# Reading a minibinder's interface with ribosomal protein bL21

The target is large ribosomal subunit protein bL21 from the Microgenomates group.

Target sequence: MKYAVMAISGSQYLVEESKQYTVDRLKAKEGDKLNSNQVLLIVDDKSVKIGQPLVKDAKIEYKVIKHYKGKKLRVFTYKAKSRYRRRIGFRPYLTDIQILKISTATKAKK

Starting sequence of the 82-residue minibinder: SREVEREIMRLMQELGDVFEEIFKDEGEDLERLVRRGERVARRLRRIFRRSGGKYRDYYRLFRILFQIFERPVEEKRAEMNQ

Structure prediction before any mutation:
């Protein structure tokens, strides 16, 4: 069983290989394959690696599947006294990604 | 401060080490390991509380670590106590 926590689009996501996740809109194009070294945690079977602040030599490969506006939300304010005003229908901008590979290989380089 | 951040990272590593030890097949006192993990978690929670949200990203990571391991640890404790 292999998990990682990656930082992407200003948030952190718990991810697994081959699974899709919805994140806040990315600037990359649909179909792009990208690598990220913003790995905060890896769990691999019985091994736990905690970033210090990033996990050394860790990499997550992912593919941008699509960009879209999410379902319309009835937005309420986080301030209790103003929850009835200000917020109208709102659609977040989102990106679906697919995790291709979570890698922890250490490459010894001269 | 840099010193506080280093302490957070050290405690997070110790917590990860505790989880690794819990899931080894080697014979070690499971309840002792659980208590050690709880002590480490308590210290981390105290630091986060005193810091007023300054280390929010580490706090989120700390919460996620428990999300991953809480059920597996409970299952192992039930298995070992039979």
């Amino acid at each position: 069983m292999k998990y990682a926590v990656m930082a992407i689009s200003g948030s952190q996501y718990l991810v697994e290989e081959s699974k899709q996740y919805t994140v806040d809109r990315l600037k990359a194009k649909e179909g792009d394959k990208l690598n990220s070294n913003q790995v905060l945690l890896i769990v691999d079977d019985k091994s736990v690696k905690i970033g210090q602040p990033l996990v050394k030599d860790a990499k997550i490969e992912y593919k941008v599947i699509k960009h879209y506006k999410g379902k319309k939300l009835r937005v309420f304010t986080y301030k209790a006294k103003s929850r009835y005003r200000r917020r109208i229908g709102f659609r977040p901008y989102l990106t679906d990604i697919q995790i291709l590979k979570i890698s922890t290989a250490t490459k010894a380089k001269k | 401060s840099r010193e506080v951040e280093r302490e957070i990272m050290r405690l997070m590593q110790e917590l990860g080490d505790v989880f690794e030890e819990i899931f080894k097949d080697e014979g070690e006192d499971l309840e002792r390991l659980v208590r050690r993990g709880e002590r480490v978690a308590r210290r981390l929670r105290r630091i986060f509380r005193r810091s007023g949200g300054k280390y929010r990203d580490y706090y989120r990571l700390f919460r996620i670590l428990f999300q991953i391991f809480e059920r597996p640890v409970e299952e192992k404790r039930a298995e070992m106590n039979q």

All structures and outcomes described here are computed predictions, not experimental measurements.

## Helix 3 against the target's strands and loop

The first variant carries F23V, D25Y and L61T, and it underperforms in silico. In the starting design, L61 on binder helix 3 rests against target strand residues V5 and L40, while binder F23 only grazes target K46 and binder D25 has no steady partner. The variant cannot be placed reliably on the target. A small, polar threonine plausibly suits that hydrophobic patch poorly, though its effect is not isolated. The starting design remains the incumbent, the best design so far and the basis for the next variant.

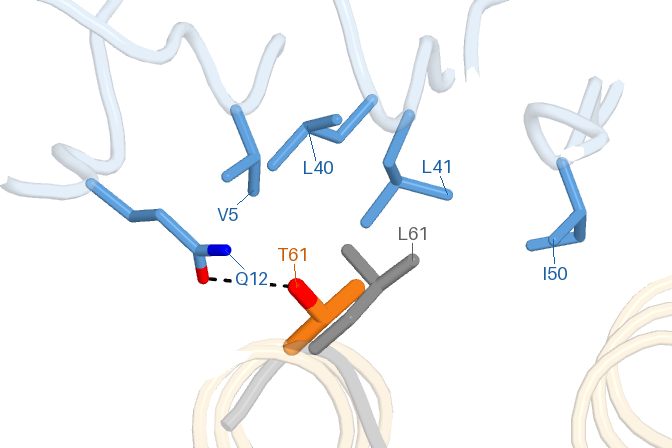
Binder L61T near target V5, L40 and L41, with the old side chain gray, the new one orange and target residues blue. Here and below, any dashes link polar atoms that lie close in one sampled model; the text follows the consensus of the predictions, so the two can differ.

Together, E5M, Y58R and R60Q are predicted to improve binding. On helix 3, binder Y58 only brushes target P53, whereas R58 hydrogen-bonds to the backbone of target loop residues G51 and P53. Arginine's long reach and hydrogen-bond donors suit exposed carbonyl oxygens, making it the likeliest contributor. Binder position 5 still lacks a steady contact, and position 60 still skims target Q12. All three mutations are carried forward.

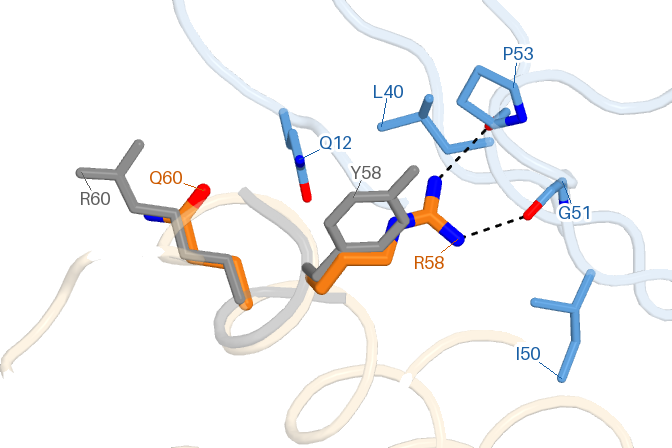
Binder Y58R and R60Q beside target Q12, G51 and P53.

With M12A, R58Q and I64V, predicted affinity decreases sharply. In the incumbent, binder M12 covers target I50, binder I64 meets target V5 and L14, and binder R58 holds the loop backbone. No dependable pose emerges for the variant. Every replacement is shorter, so the binder may lose both hydrophobic coverage and polar reach.

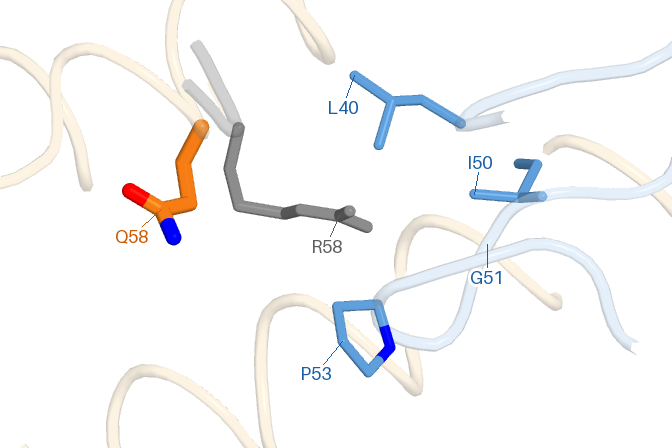
Binder R58Q, overlaid on the incumbent's pose, near target I50, G51 and P53.

The combination D25G, R58Y and L61Y is predicted to be very harmful. It removes the carboxylate of binder D25, which in this incumbent forms a salt bridge with target K46, along with the loop-binding arginine. It also puts a bulky tyrosine where binder L61 fits among target V5, L40 and L41. Any of these could explain why the variant has no clear placement.

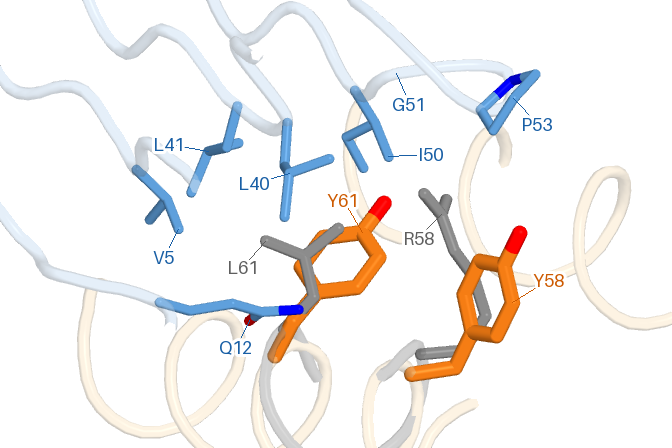
Binder L61Y and R58Y, overlaid on the incumbent's pose, near target V5, L40, L41, G51 and P53.

For E20Q, F23W and R58Y, the predicted effect is strongly negative. Binder E20, on helix 1, lies along target S47 and V48 and hydrogen-bonds to the V48 backbone. Glutamine keeps its length but loses its charge, tryptophan adds bulk near target K46, and the arginine is again removed. The new contacts are uncertain, so the blame cannot be divided.

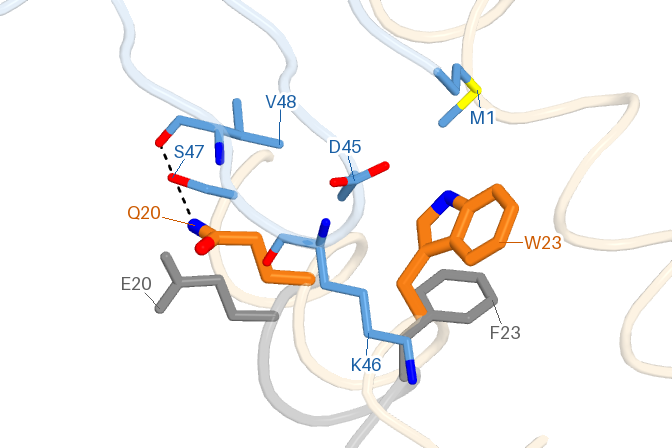
Binder E20Q and F23W beside target K46, S47 and V48.

A variant with D57R, I64P and L65I underperforms badly in silico. Beforehand, the backbone of binder D57 bonds to target Q12, binder I64 touches target V5 and L14, and binder L65 touches target L41. Afterward, no trustworthy complex is modelled. Proline lacks the amide hydrogen that a helix needs, so distortion of helix 3 is a reasonable suspicion.

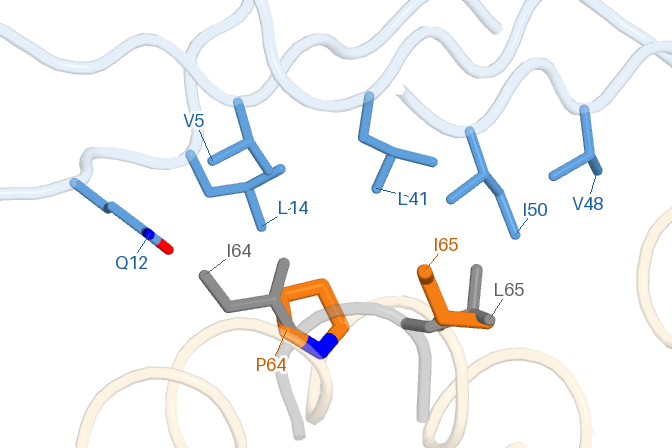
Binder I64P and L65I, overlaid on the incumbent's pose, near target V5, L14 and L41.

## The Q52 and K46 loops and the hydrophobic face

The mutations M9Q, Q13A and F23H, all on helix 1, are predicted to impair binding. Binder Q9 leans on target Q52 as methionine does, and binder A13 gives up a glancing contact with target I50. Binder H23 sits closer to target K46, and the backbone of binder L61 gains a hydrogen bond to target Q12. These contacts do not explain the decline.

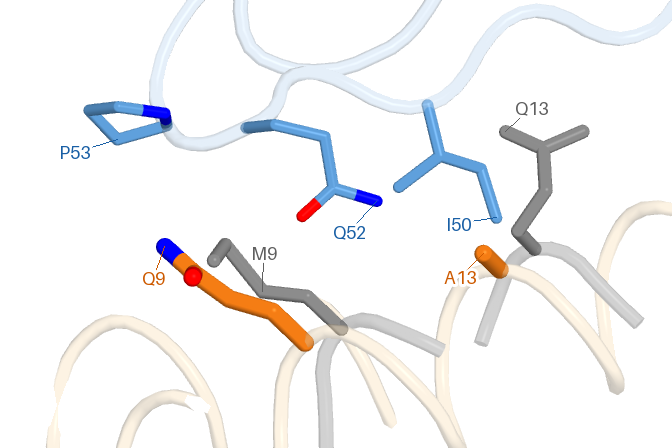
Binder M9Q and Q13A near target I50, Q52 and P53.

When M9F, L61A and I68V come together, predicted affinity decreases greatly. A rigid ring replaces the methionine beside target Q52. Binder L61 loses most of the side chain that meets target V5, L40 and L41, and binder I68 shrinks opposite target Y3 and L14. The variant finds no convincing pose, perhaps because helix 3 no longer fills the space over the strands.

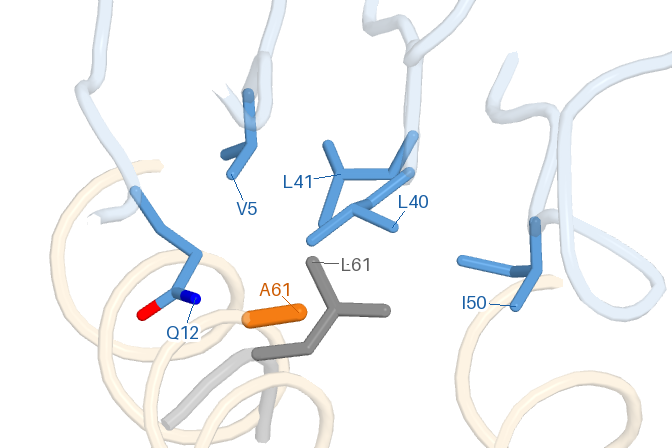
Binder L61A opposite target V5, L40 and L41.

The variant bearing F23L, D57A and I68L outperforms the incumbent in silico. Binder L23 settles against target K46, whose long methylene chain offers nonpolar surface. Binder A57 keeps its bond to target Q12, which uses the binder's backbone, and binder L68 still covers target Y3 and L14.

Neighbouring contacts shift too. Binder F19 reaches target V48, binder K24 reaches target K46, and the binder L61 backbone bonds to target Q12. Meanwhile, binder I64 leaves target L14, and binder F69 leaves target V43 and V48. The gain may come from this overall reseating, and all three mutations enter the incumbent.

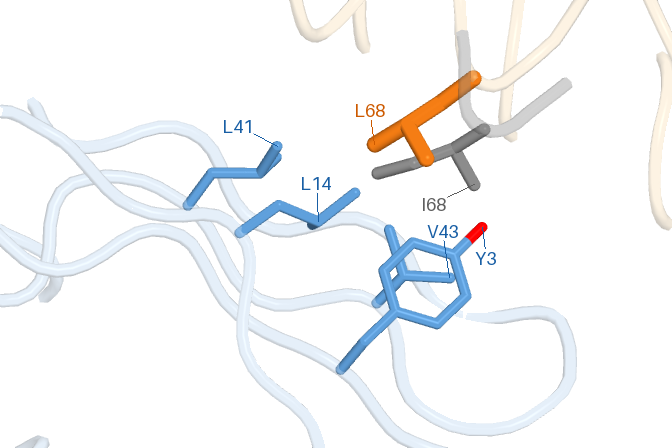
Binder I68L beside target Y3, L14, L41 and V43.

The pair M9L and L23A has a negative predicted effect. Binder L9 keeps methionine's contacts with target Q52 but misses target P53, and binder A23 still touches target K46. Much of the reseating reverses: binder I64 and F69 recover their earlier partners, while the new contacts of binder F19 and the L61 backbone disappear. This supports the inference that the newer seating is preferred.

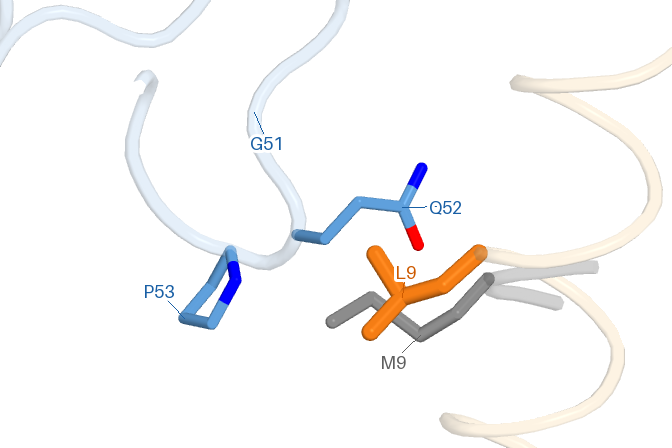
Binder M9L near target G51, Q52 and P53.

Introducing F19V, L23T and L65A is predicted to impair binding severely. In the incumbent, these binder positions contact target V48, K46 and I50, respectively. Each replacement offers less hydrophobic surface, which may be why the variant's position on the target is left unresolved.

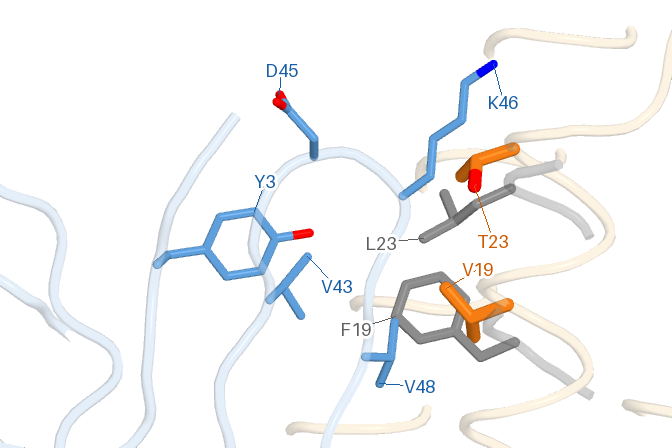
Binder L23T and F19V near target V43, K46 and V48.

With M9N and G16A, predicted affinity increases. Binder N9 retains the packing and backbone hydrogen bond with target Q52 but loses target P53, so that contact appears dispensable. Binder G16 scarcely reaches the target, whereas A16 rests on target I50. Binder L61 also shifts from target L41 to I50, which binder L65 releases. Alanine may both fill a small gap and stabilize helix 1, although neither mutation is tested alone. Both are carried forward.

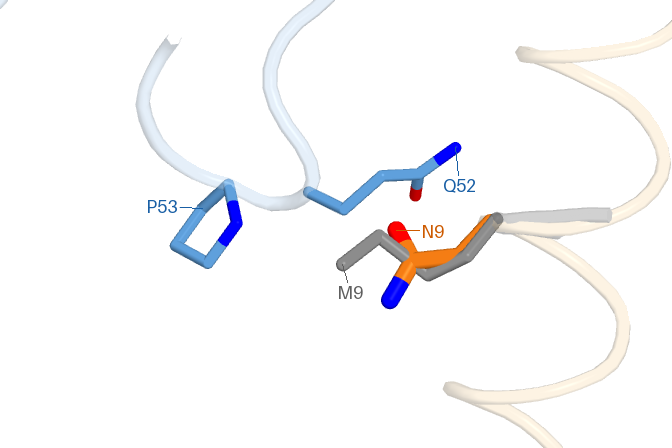
Binder M9N beside target Q52 and P53.

## The V48 backbone and the neighbouring strands

The set E20P, L23I and R71K is predicted to be highly harmful. Binder P20 loses glutamate's hold on target S47 and V48, including the hydrogen bond, and only grazes target K46. Binder I23 loses target K46, and binder K71 loses a faint contact with target L14. Although binder A16 gains target V48 and binder L61 regains target L41, binder N9 and Q13 lose their hydrogen bonds to target Q52. Such distant changes suggest that proline disturbs helix 1.

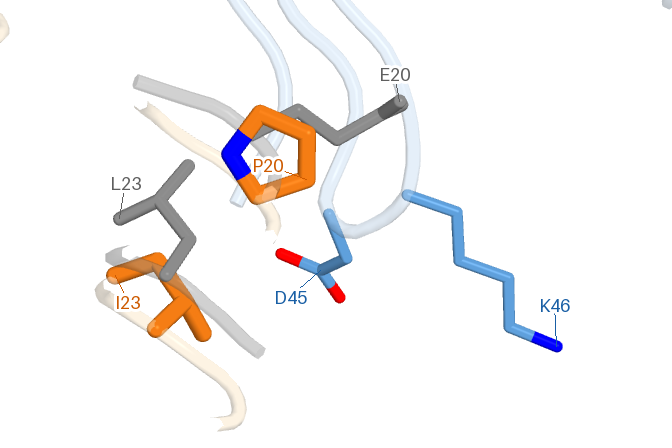
Binder E20P and L23I near target D45 and K46, with the old binder overlaid on the new pose.

Combining N9L, E20D and L61V gives a variant that underperforms by a wide margin in silico. Binder L9 preserves the contacts with target Q52. Binder D20 still bonds to the target V48 backbone but no longer lies along S47 and V48. Binder V61 touches target L40 and L41 while losing V5 and I50, and the backbone bonds from binder positions 57 and 61 to target Q12 vanish. New packing by binder A16, L23 and L68 does not compensate. Side-chain length seems to matter even when the chemical class is conserved.

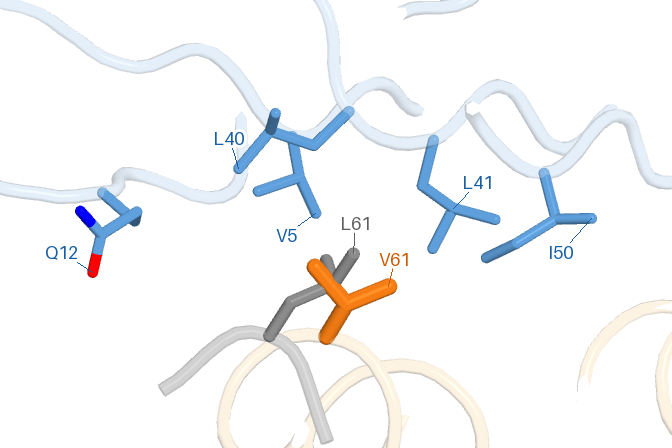
Binder L61V among target V5, Q12, L40, L41 and I50.

F69L and E79A are predicted to be harmless, leaving the outcome about the same. Neither helix 3 position has a steady target contact in the incumbent or the variant, which probably explains the tolerance. The incumbent is retained without them.

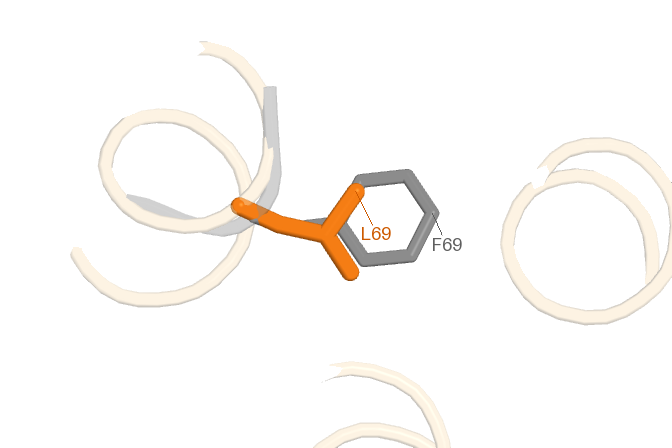
Binder F69L, with no target residue close enough to draw.

For L23Q, L61A and L68I, the predicted effect is steeply negative. These binder leucines contact target K46, the target patch of V5, L40 and I50, and target Y3 and L14, respectively. The first becomes polar, the second is truncated, and the third returns to its original branching. No reliable pose remains, consistent with weaker packing on both helices.

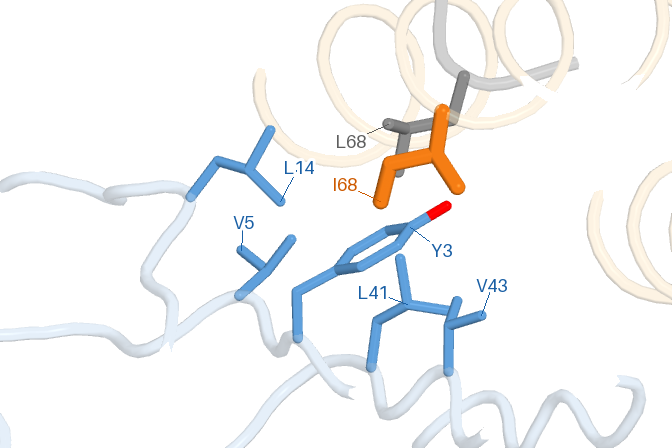
Binder L68I near target Y3, V5 and L14.

The mutations A57E, L65R and L68Y are predicted to impair binding greatly. Glutamate adds charge near target Q12, arginine brings charge to the nonpolar contact with target L41, and tyrosine adds bulk against target Y3 and L14. Buried charge and crowding are plausible causes, but there is no credible pose in which to check them.

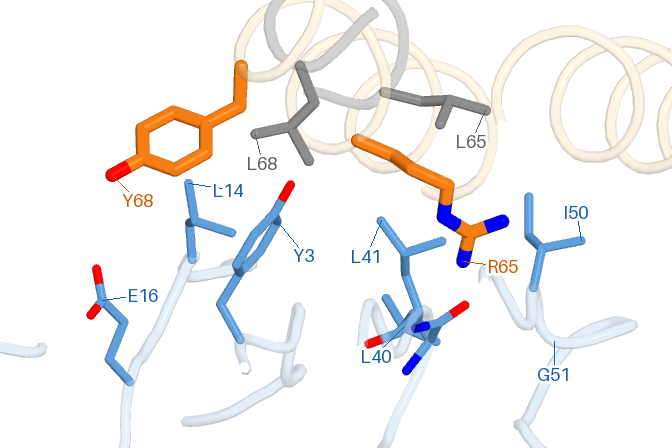
Binder L68Y and L65R, overlaid on the incumbent's pose, near target Y3, L14, L41 and I50.

With E20P and R71K, predicted affinity decreases steeply. Binder P20 touches target K46 and S47 but loses the hydrogen bond to V48, and binder K71 is clear of target L14. Binder A16, L61 and I64 gain packing, yet binder N9 and Q13 again lose their bonds to target Q52, and binder R58 no longer rests against target P53. The large loss thus occurs without L23I. Proline is the likelier cause, since binder R71 has so little contact to lose.

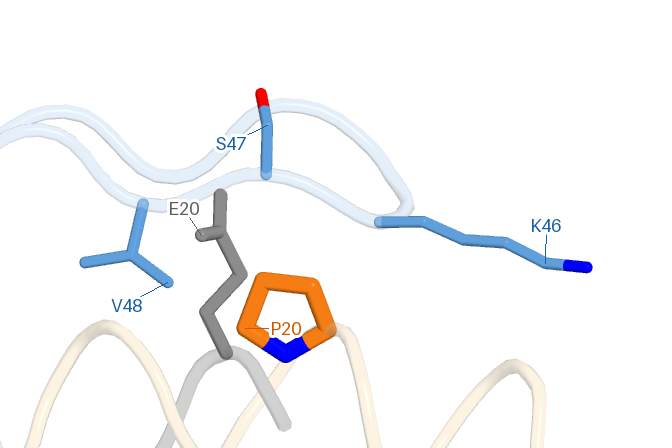
Binder E20P beside target K46, S47 and V48.

## The interface as a whole

The best design is the incumbent established by M9N and G16A, which also carries E5M, F23L, D57A, Y58R, R60Q and I68L. It far outperforms the starting design in silico, and its interface is predicted with confidence.

Final sequence: SREVMREINRLMQELADVFEEILKDEGEDLERLVRRGERVARRLRRIFRRSGGKYRARYQLFRILFQLFERPVEEKRAEMNQ

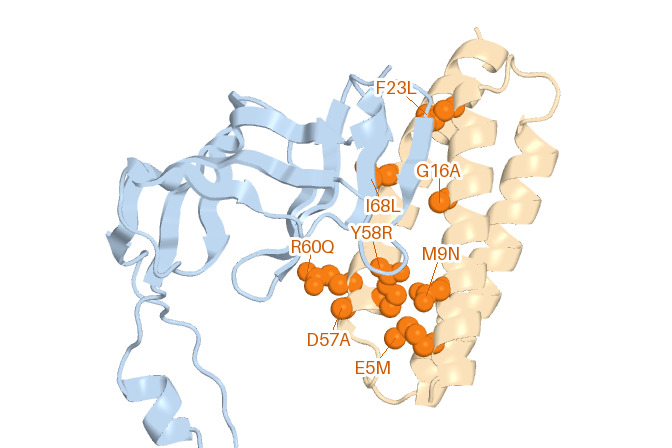
The whole final complex, with the target pale blue, the binder pale orange and side chains that differ from the start as orange spheres.

On helix 3, the predictions favor medium-sized aliphatic side chains over the target's strands. Binder L61 covers target V5, L40 and I50, and every variant that replaces it underperforms, though always alongside other mutations. Binder I64, L65 and L68 extend that surface across target V5, L41, Y3 and L14. Polar contacts border it: an arginine at binder position 58 reaches the backbone of target G51 and P53, and the binder backbone at 57 and 61 bonds to target Q12.

On helix 1, the predictions favor nonpolar M12, A16 and F19 against target I50 and V48, and a leucine at 23, assisted by binder K24, against target K46. Binder position 20 does best with glutamate, long enough to both lie along the strand and bond to its backbone. Binder N9 and Q13 engage target Q52.

The changes to avoid, as inferred from these combined mutations, are proline within either contact helix, shortened side chains on the hydrophobic face, tyrosine or charge in place of its leucines, and loss of binder E20 or R58.